# Swapping side chains on a minibinder for a peptidase A2 domain

The surface this binder covers is a patchwork of helix, strand and loop, where greasy side chains lie among glutamates, a glutamine and an arginine. It belongs to a peptidase A2 domain-containing protein from an unclassified Candidatus Omnitrophota bacterium. Our 74-residue minibinder meets it mainly with its strands. Every structure and effect on binding here is a computed estimate, and none has been measured.

The target, possibly one domain of the full protein: MAVTTFRYRREPSQAFGTTLRPIASVLLATSTARLEVAMYIDSGADMTLIPFHLGRSLGFRQRPTDRVLELSGISGAGVPYLLRTVRLRIGTRWLKIRLAWVLIEEVPLLLGRADLFPKCQILFDEHDERVLFTFRSGEMG

The starting binder: MITLAFDGNFKLKNKKGKLKRFELYIYMSIRDGKPRYYLILFDFDENYAYTLSKSIPKSKLKKAIKELLKKVLK

Co-folded model of the target and the binder:
């Protein structure tokens, strides 16, 4: 079993002054690009989200035949996205995941459940301010 | 259902006279029987998009495009 650890990051919070967030530094890769990004680990998110420009940097392009999907919004207005596949590296482990390439910029960089959470155990250790990813031997995306 | 209603490439000079490349995407959805629009103005030189956080009605479309262009041409 391989274990990869990230320390929580302190970020400004309007409500609390500062807050600790479980953020992983990961690689996202396509055939044309590799990008290191800091992503918030969110077990409440059905899928991984990236903003529009990041998908462009990964080489994604919109097509007239794309199926445009919506994320549910608080106001009832959806946020449009396109489904795309990338390779994700956490520590030394590569996974193939589907993600939402969101068609606006004002979205968080989230690691969500789809294709990721079933492949590993994730320990949120708030006391020691760290998050641990544990992968089973032979779990290759 | 959201569809891509417009996709156009163009170049404009900024206030410093530099020619910059853009692409405008307009997506349309029908909400309560009325069309709503999302705008994405992509700046190739900065590799960044200027977007609206929510959809707008057709009557606001021209004004919204003008406002996005003002942001990118500073």
């Amino acid at each position: 079993m391989a274990v990869t650890t990230f320390r929580y990051r302190r970020e400004p919070s309007q409500a609390f002054g500062t807050t600790l967030r479980p953020i992983a530094s990961v690689l996202l890769a396509t055939s044309t690009a590799r990008l290191e990004v800091a992503m918030y680990i969110d077990s409440g998110a059905d899928m991984t989200l990236i903003p529009f420009h990041l998908g462009r940097s990964l080489g994604f392009r919109q097509r007239p035949t794309d199926r445009v999907l919506e994320l549910s919004g608080i106001s009832g207005a959806g946020v449009p996205y396109l489904l795309r596949t990338v390779r994700l590296r956490i520590g030394t482990r590569w996974l193939k995941i589907r993600l939402a390439w969101v068609l606006i910029e004002e979205v968080p960089l989230l690691l969500g459940r789809a294709d990721l959470f079933p492949k590993c155990q994730i320990l949120f250790d708030e006391h020691d301010e760290r998050v641990l990813f544990t992968f089973r031997s032979g779990e290759m995306g | 259902m959201i569809t891509l209603a417009f996709d156009g490439n163009f170049k404009l000079k900024n206030k410093k006279g530099k020619l910059k490349r853009f692409e405008l995407y307009i997506y349309m959805s029908i909400r309560d029987g009325k069309p709503r629009y999302y705008l994405i103005l992509f700046d190739f030189d900065e590799n960044y998009a200027y977007t609206l956080s929510k959809s707008i009605p057709k009557s606001k479309l021209k004004k919204a495009i003008k406002e996005l262009l003002k942001k990118v041409l500073k």

Each candidate makes its swaps in the binder, building on the best design so far.

## 1. Positions 29 and 42

Should swapping serine 29 to arginine and phenylalanine 42 to tyrosine make binding worse? No, it is predicted to be far better.

On the second strand, Ser29 has no lasting contact, whereas arginine's long, positive side chain forms a salt bridge with the target's Glu70. On the third strand, Tyr42 rests against the target's Phe52 and Arg56, just as phenylalanine does. The salt bridge is the likelier source of the gain, though neither swap is tested alone. Both carry forward.

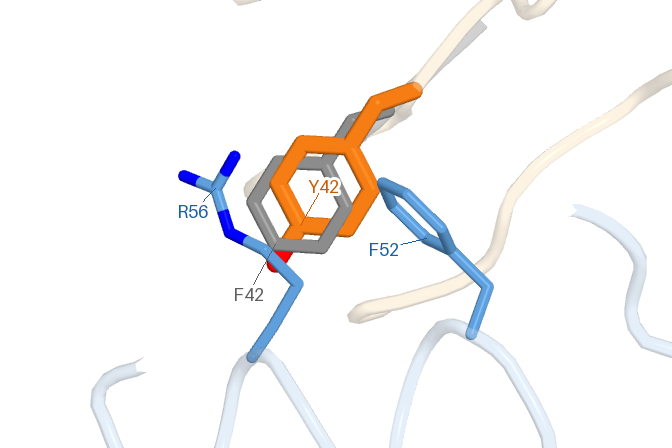
Phenylalanine 42 to tyrosine, with the old side chain gray, the new one orange and the target's Phe52 and Arg56 blue. Throughout, dashed lines are the polar contacts of just the one model drawn; some don't hold up in repeat predictions, and the text doesn't count them.

## 2. Positions 40, 42 and 54

Is changing isoleucine 40 to leucine, tyrosine 42 to glutamate and lysine 54 to valine an improvement or a regression? A large predicted regression.

The candidate cannot be placed reliably, so only the old contacts offer clues. Ile40, on the third strand, touches the target's Phe52 and Leu103, while loop residue Lys54 only grazes the target. Trading the Tyr42 ring for a charge beside the target's Phe52 is a plausible culprit.

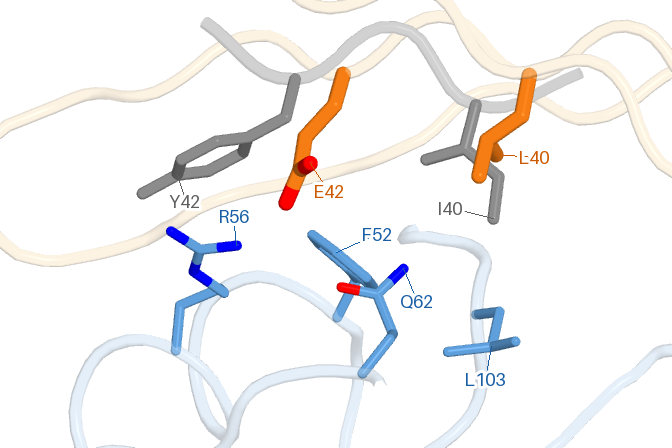
Tyrosine 42 to glutamate and isoleucine 40 to leucine, overlaid on the earlier pose with the target's Phe52, Arg56 and Leu103.

## 3. Positions 27 and 29

Does changing tyrosine 27 to histidine and arginine 29 to glutamate weaken or strengthen the association? It weakens it sharply in the prediction, leaving no trustworthy pose.

Tyr27, on the second strand, hydrogen bonds to the target's Gln62 and leans on its Val68 and Leu103. Histidine may be too short and polar for both jobs, and glutamate at 29 would probably repel the target's Glu70.

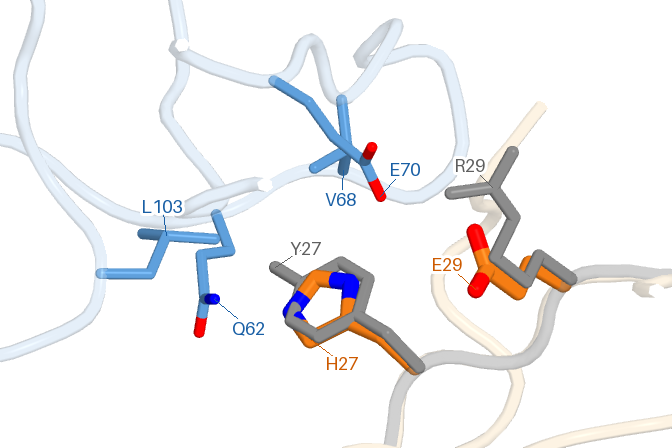
Tyrosine 27 to histidine and arginine 29 to glutamate, with the target's Gln62, Val68, Glu70 and Leu103.

## 4. Positions 27 and 38

What do tyrosine 27 to valine and tyrosine 38 to histidine do to the interaction? They are expected to loosen it greatly.

Val27 still touches the target's Val68 but loses its Gln62 and Leu103. On the third strand, His38 stays against the target's Pro80, trading a hydrogen bond with Glu70 for one with the Gly78 backbone. The binder's Tyr25 also loses its hydrogen bond to the target's Gln62. The shorter reach at 27 may matter most.

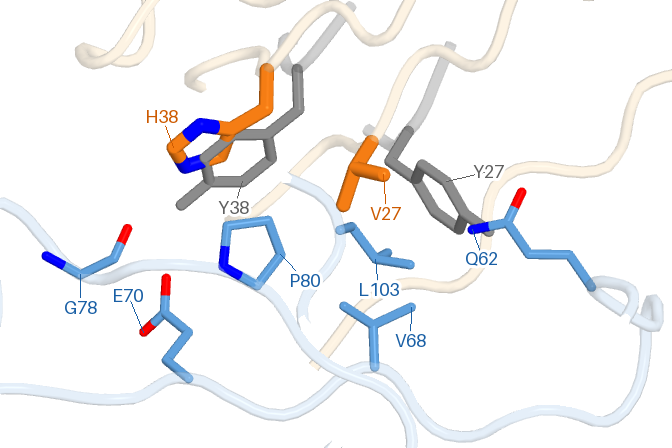
Tyrosine 27 to valine and tyrosine 38 to histidine, with the target's Gln62, Val68, Gly78, Pro80 and Leu103.

## 5. Positions 4 and 49

Would leucine 4 to alanine with alanine 49 to glutamine be a step backward? Yes, predicted binding worsens badly, and the pose becomes uncertain.

Ala49, on the fourth strand, tucks against the target's Phe52 and Glu105, with a backbone hydrogen bond to the latter. Glutamine may not fit there. Leu4, on the first strand, hardly meets the target, but shrinking it could disturb the binder's fold.

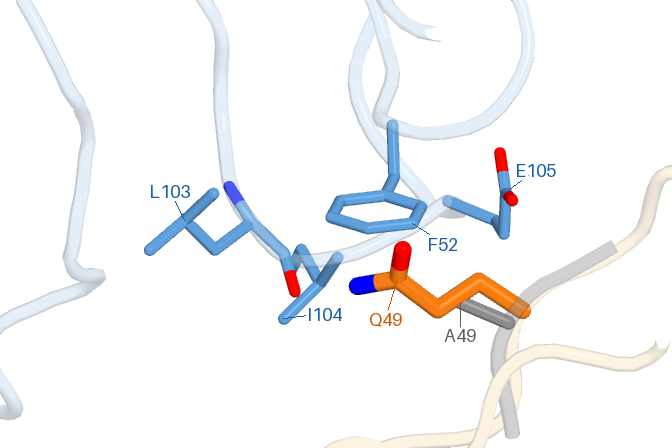
Alanine 49 to glutamine, overlaid on the earlier pose with the target's Phe52 and Glu105.

## 6. Positions 2, 23 and 40

Do isoleucine 2 to leucine, glutamate 23 to leucine and isoleucine 40 to glycine make a stronger binder? No, a far weaker one is predicted, with no dependable placement.

Ile2, in a loop, lies against the target's Val68 and Glu70, and Glu23, on the second strand, brushes its Arg56. Glycine looks the most damaging swap, since it removes the side chain touching the target's Phe52 and Leu103 and tends to destabilize strands.

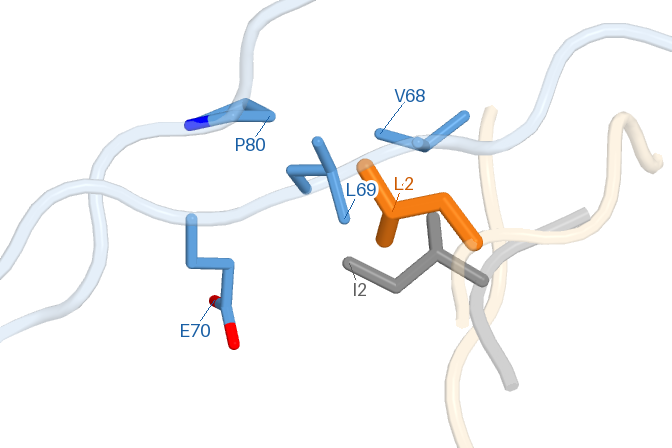
Isoleucine 2 to leucine, overlaid on the earlier pose with the target's Val68, Glu70 and Pro80.

## 7. Positions 2, 27 and 40

Should isoleucine 2 to leucine, tyrosine 27 to serine and isoleucine 40 to tryptophan make binding worse? Yes, far worse by prediction.

No convincing pose emerges. The binder's Tyr27 and Ile40 share the target's Leu103, so serine probably leaves a gap there while tryptophan may crowd it. The subtler reshaping at position 2 cannot be judged separately.

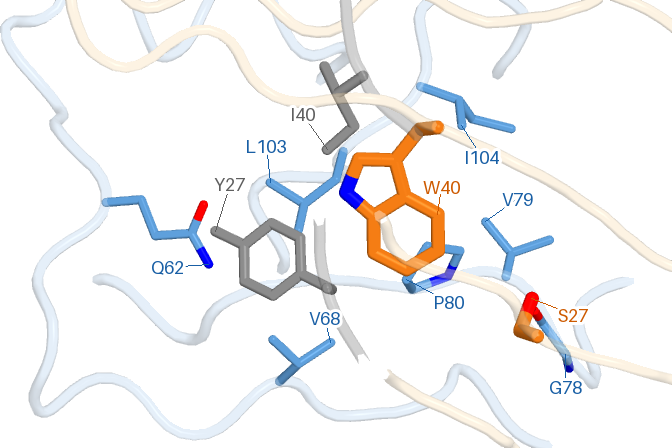
Isoleucine 40 to tryptophan and tyrosine 27 to serine, with the target's Gln62, Val68, Leu103 and Ile104.

## 8. Positions 8, 38 and 48

Are glycine 8 to glutamate, tyrosine 38 to phenylalanine and tyrosine 48 to lysine together an improvement or a regression? A predicted regression.

Position 8 stays clear of the target. Phe38 gives up the hydrogen bond to the target's Glu70, keeps its Pro80 and gains its Ile104. On the fourth strand, Tyr48 lies along the target's Glu105 and hydrogen bonds to Glu106, whereas lysine only skims His53 and Glu105. Any of the three swaps could be responsible.

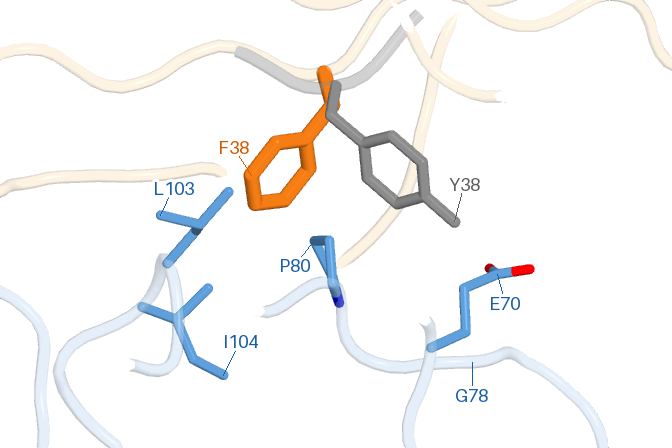
Tyrosine 38 to phenylalanine, with the target's Glu70, Pro80 and Ile104.

## 9. Position 38

Does tyrosine 38 to phenylalanine alone weaken or strengthen the association? It is predicted to strengthen it.

Without its hydroxyl, the ring again loses the target's Glu70 and settles against its Pro80 and Ile104. Those nonpolar neighbors seem to suit a plain hydrophobic ring, and the hydrogen bond appears dispensable. Phe38 joins the best design so far.

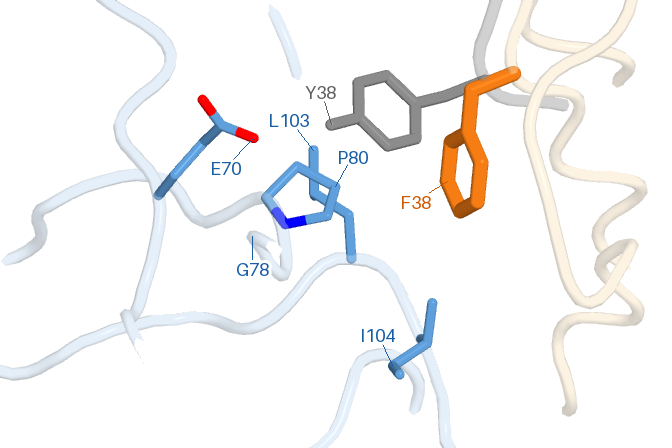
Tyrosine 38 to phenylalanine, with the target's Glu70, Pro80 and Ile104.

## 10. Position 48

What does tyrosine 48 to lysine do by itself? It loosens the modelled interaction greatly.

A positive charge near the target's Glu105 and Glu106 sounds attractive, yet lysine forms no salt bridge. Tyrosine's packing and hydrogen bond with those glutamates go unreplaced, which probably explains the drop. The binder's Phe38 also slips off the target's Ile104.

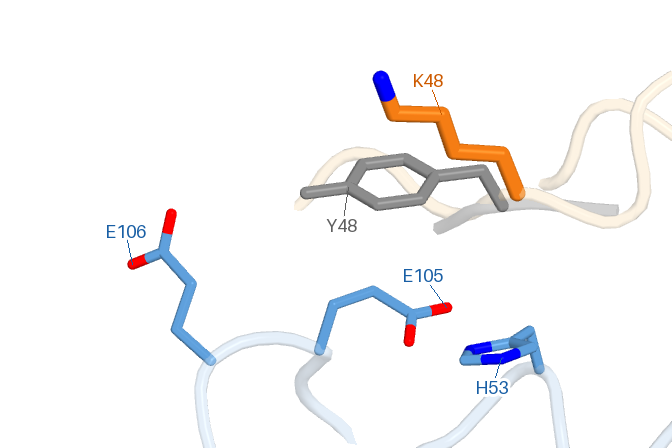
Tyrosine 48 to lysine, with the target's His53, Glu105 and Glu106.

## 11. Positions 44, 47 and 51

Would phenylalanine 44 to valine, asparagine 47 to glycine and threonine 51 to serine be a step backward? No, the prediction is a step forward.

On the fourth strand, Ser51 keeps threonine's contact with the target's Ile104 and adds a hydrogen bond to the Glu105 backbone. Gly47 loses asparagine's hydrogen bond to the target's Ser57, and loop residue 44 no longer brushes its Arg56.

Elsewhere, the binder's Glu23 gains a salt bridge to the target's Arg56. The binder's Tyr25 trades hydrogen bonds with the target's Arg56 and Gln62 for packing against Phe52, and its Phe38 leaves the target's Ile104. No single swap can claim the gain, and all three carry forward.

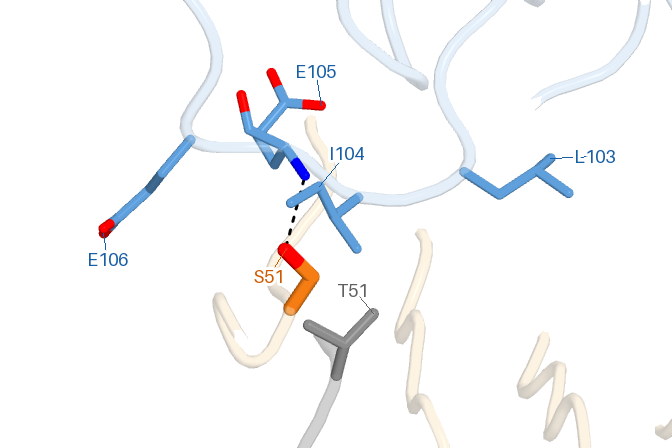
Threonine 51 to serine, with the target's Ile104 and Glu105.

## 12. Positions 2, 27 and 40

Do isoleucine 2 to arginine, tyrosine 27 to histidine and isoleucine 40 to phenylalanine make a stronger binder? No, a much weaker one is expected, and its pose is unresolved.

Arginine might pair with the target's Glu70, but it displaces an isoleucine nestled against Val68 and Pro80 as well. The other two swaps alter the packing around the target's Leu103, so several things could be failing at once.

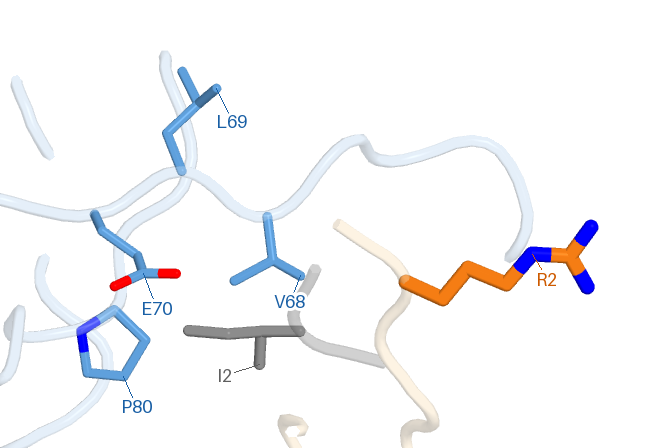
Isoleucine 2 to arginine, overlaid on the earlier pose with the target's Val68, Glu70 and Pro80.

## 13. Position 7

Should aspartate 7 to glutamate make binding worse? No, predicted binding stays about the same.

This first-strand side chain grows longer and keeps its charge, but neither version engages the target. Asp7 stays.

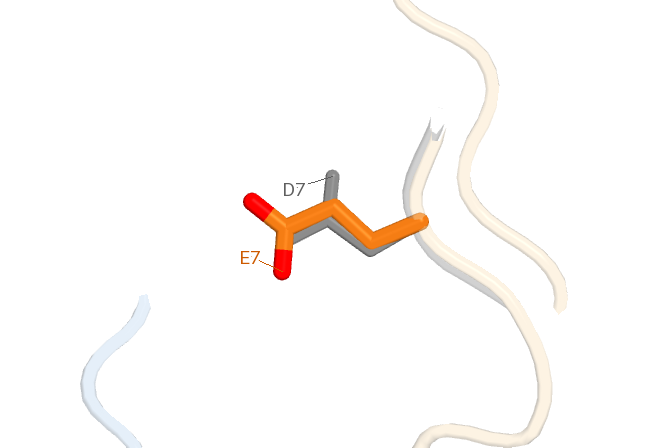
Aspartate 7 to glutamate, with no target residue near enough to draw.

## 14. Positions 11, 48 and 62

Is changing lysine 11 to leucine, tyrosine 48 to lysine and lysine 62 to glutamate an improvement or a regression? Neither, as it is predicted to perform on par and is not kept.

The binder's positions 11 and 62, in a strand and a helix, lie off the interface. Its Tyr48 now only grazes the target's His53, and lysine does likewise. The swap that hurt in candidate 10 is probably tolerated because tyrosine's contacts with the target's glutamates are already gone.

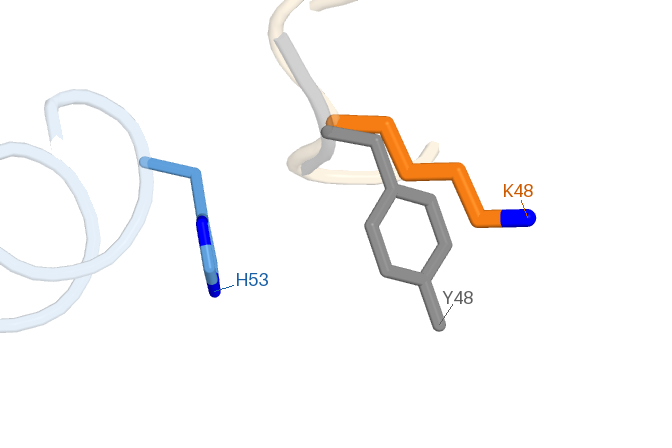
Tyrosine 48 to lysine, with the target's His53.

## 15. Position 28

Does methionine 28 to glutamine weaken or strengthen the association? Neither, according to the prediction.

Side chains alternate faces along a strand, so while the binder's Tyr27 and Arg29 meet the target, position 28 presumably points away. A salt bridge appears between the binder's Arg31 and the target's Glu70, without evident benefit. Met28 stays.

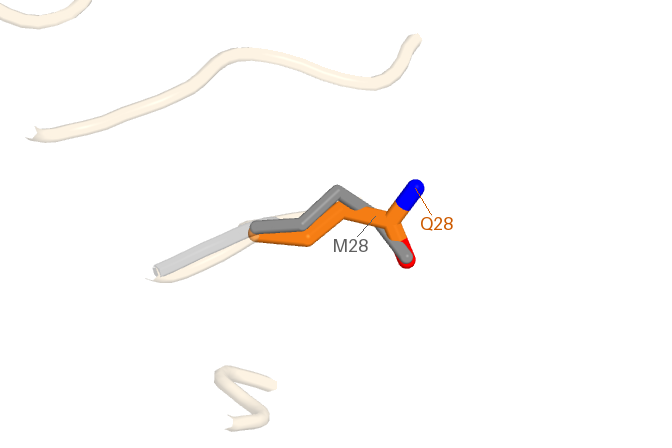
Methionine 28 to glutamine, with no target residue within drawing range.

## 16. Positions 42, 49 and 51

What do tyrosine 42 to glutamate, alanine 49 to histidine and serine 51 to asparagine do to the interaction? They loosen it drastically in the model, which finds no reliable pose.

Glutamate removes the ring lying against the target's Phe52, His53 and Arg56. The other swaps enlarge small residues sitting close to its Phe52, Ile104 and Glu105, where there may be little room.

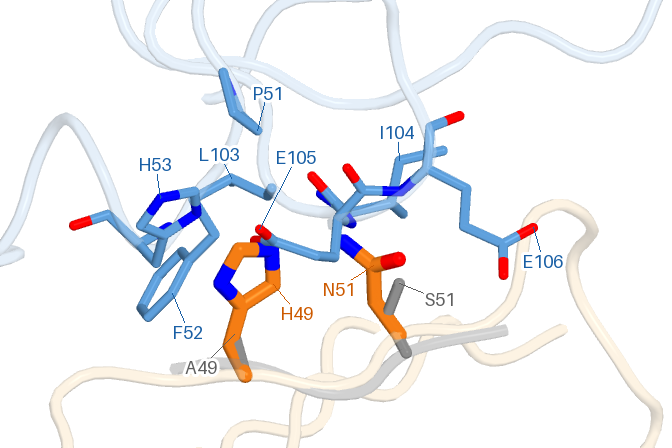
Alanine 49 to histidine and serine 51 to asparagine, overlaid on the earlier pose with the target's Phe52, Ile104 and Glu105.

## 17. Positions 37 and 40

Would tyrosine 37 to phenylalanine with isoleucine 40 to threonine be a step backward? No, predicted binding stands still, and neither swap is kept.

Position 37, on the third strand, stays out of contact. Threonine, branched like isoleucine, still touches the target's Phe52 and replaces packing against Leu103 with a hydrogen bond to that residue's backbone. The bond may make up for the lost hydrophobic surface.

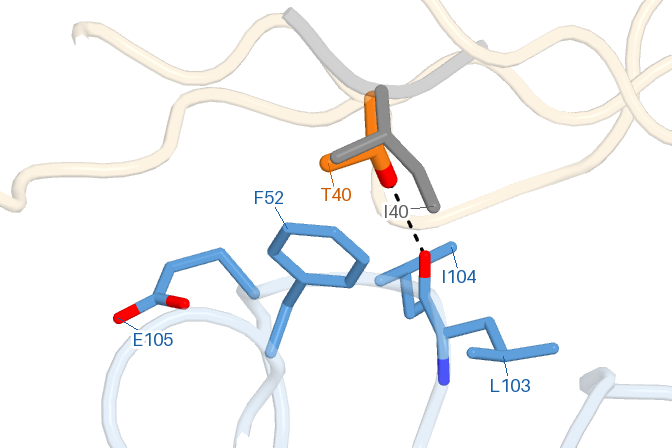
Isoleucine 40 to threonine, with the target's Phe52 and Leu103.

## 18. Positions 25, 40 and 47

Do tyrosine 25 to histidine, isoleucine 40 to methionine and glycine 47 to serine make a stronger binder? No, the computed binding is far weaker.

His25, on the second strand, keeps the target's Phe52 and hydrogen bonds to its Gln62 instead of packing there. Met40 retains the target's Phe52 but loses Leu103, and Ser47 makes only glancing contact. Losing Leu103 may contribute, but the contacts don't explain so large a drop.

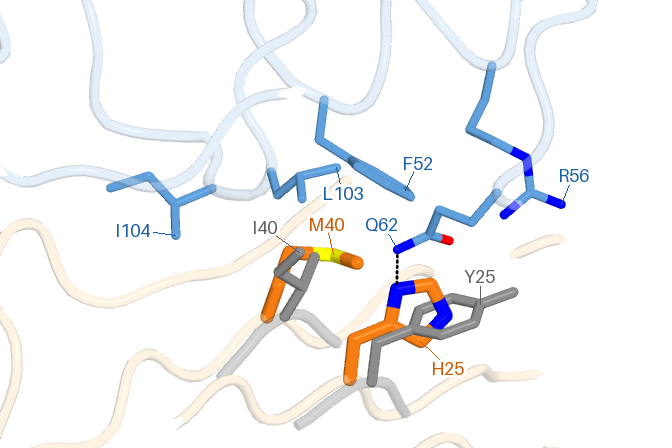
Tyrosine 25 to histidine and isoleucine 40 to methionine, with the target's Phe52, Gln62 and Leu103.

## 19. Positions 3, 40 and 50

Should threonine 3 to aspartate, isoleucine 40 to valine and tyrosine 50 to tryptophan make binding worse? Yes, it is predicted to be worse.

Strand positions 3 and 50 stay off the interface, though they could affect the fold. Val40 keeps the target's Phe52 but exchanges Leu103 for Ile104. Unlike threonine, it has no hydroxyl to hold the target's Leu103 backbone, which may be the difference.

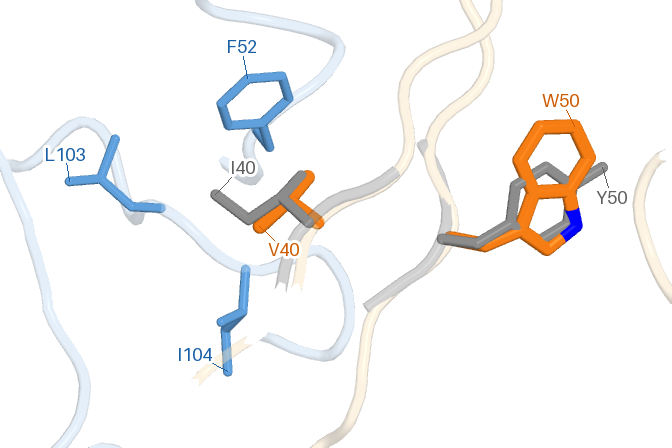
Isoleucine 40 to valine and tyrosine 50 to tryptophan, with the target's Phe52, Leu103 and Ile104.

## What this target wants

Candidate 11 is the best overall, carrying Arg29, Phe38, Tyr42, Val44, Gly47 and Ser51. It is predicted to bind far better than the start, with a confidently modelled interface.

Its sequence: MITLAFDGNFKLKNKKGKLKRFELYIYMRIRDGKPRYFLILYDVDEGYAYSLSKSIPKSKLKKAIKELLKKVLK

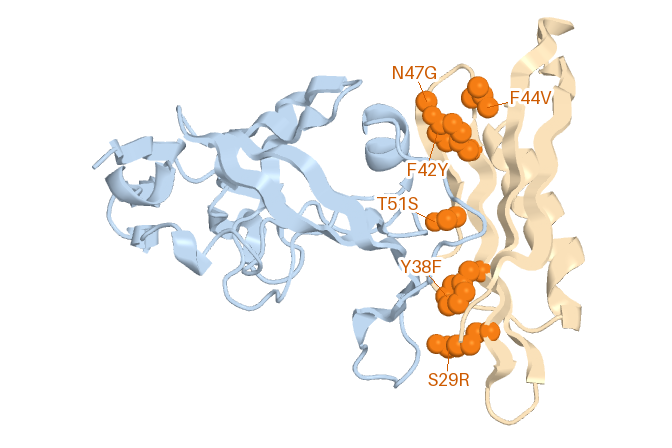
The final complex, with the target pale blue, the binder pale orange and side chains that differ from the start as orange spheres.

The predictions favor aromatic rings at binder positions 25 and 42 against the target's Phe52, and tyrosine at 27 spanning its Gln62, Val68 and Leu103. At 40 they favor isoleucine, or threonine, touching both Phe52 and Leu103 of the target. Phenylalanine at 38 and isoleucine at 2 cover the target's Pro80.

Around that core, they favor complementary charges, with the binder's Arg29 facing the target's Glu70 and its Glu23 facing the target's Arg56. Small residues at 49 and 51 suit the close approach to the target's Ile104 and Glu105.

The modelled results argue against shrinking 27, putting glutamate at 29 or 42, using glycine or large rings at 40, and enlarging 49, although all these warnings come from combined swaps. Tyrosine at 48 seems worth protecting only while it engages the target's glutamates, so check what a residue touches in the current design before swapping it.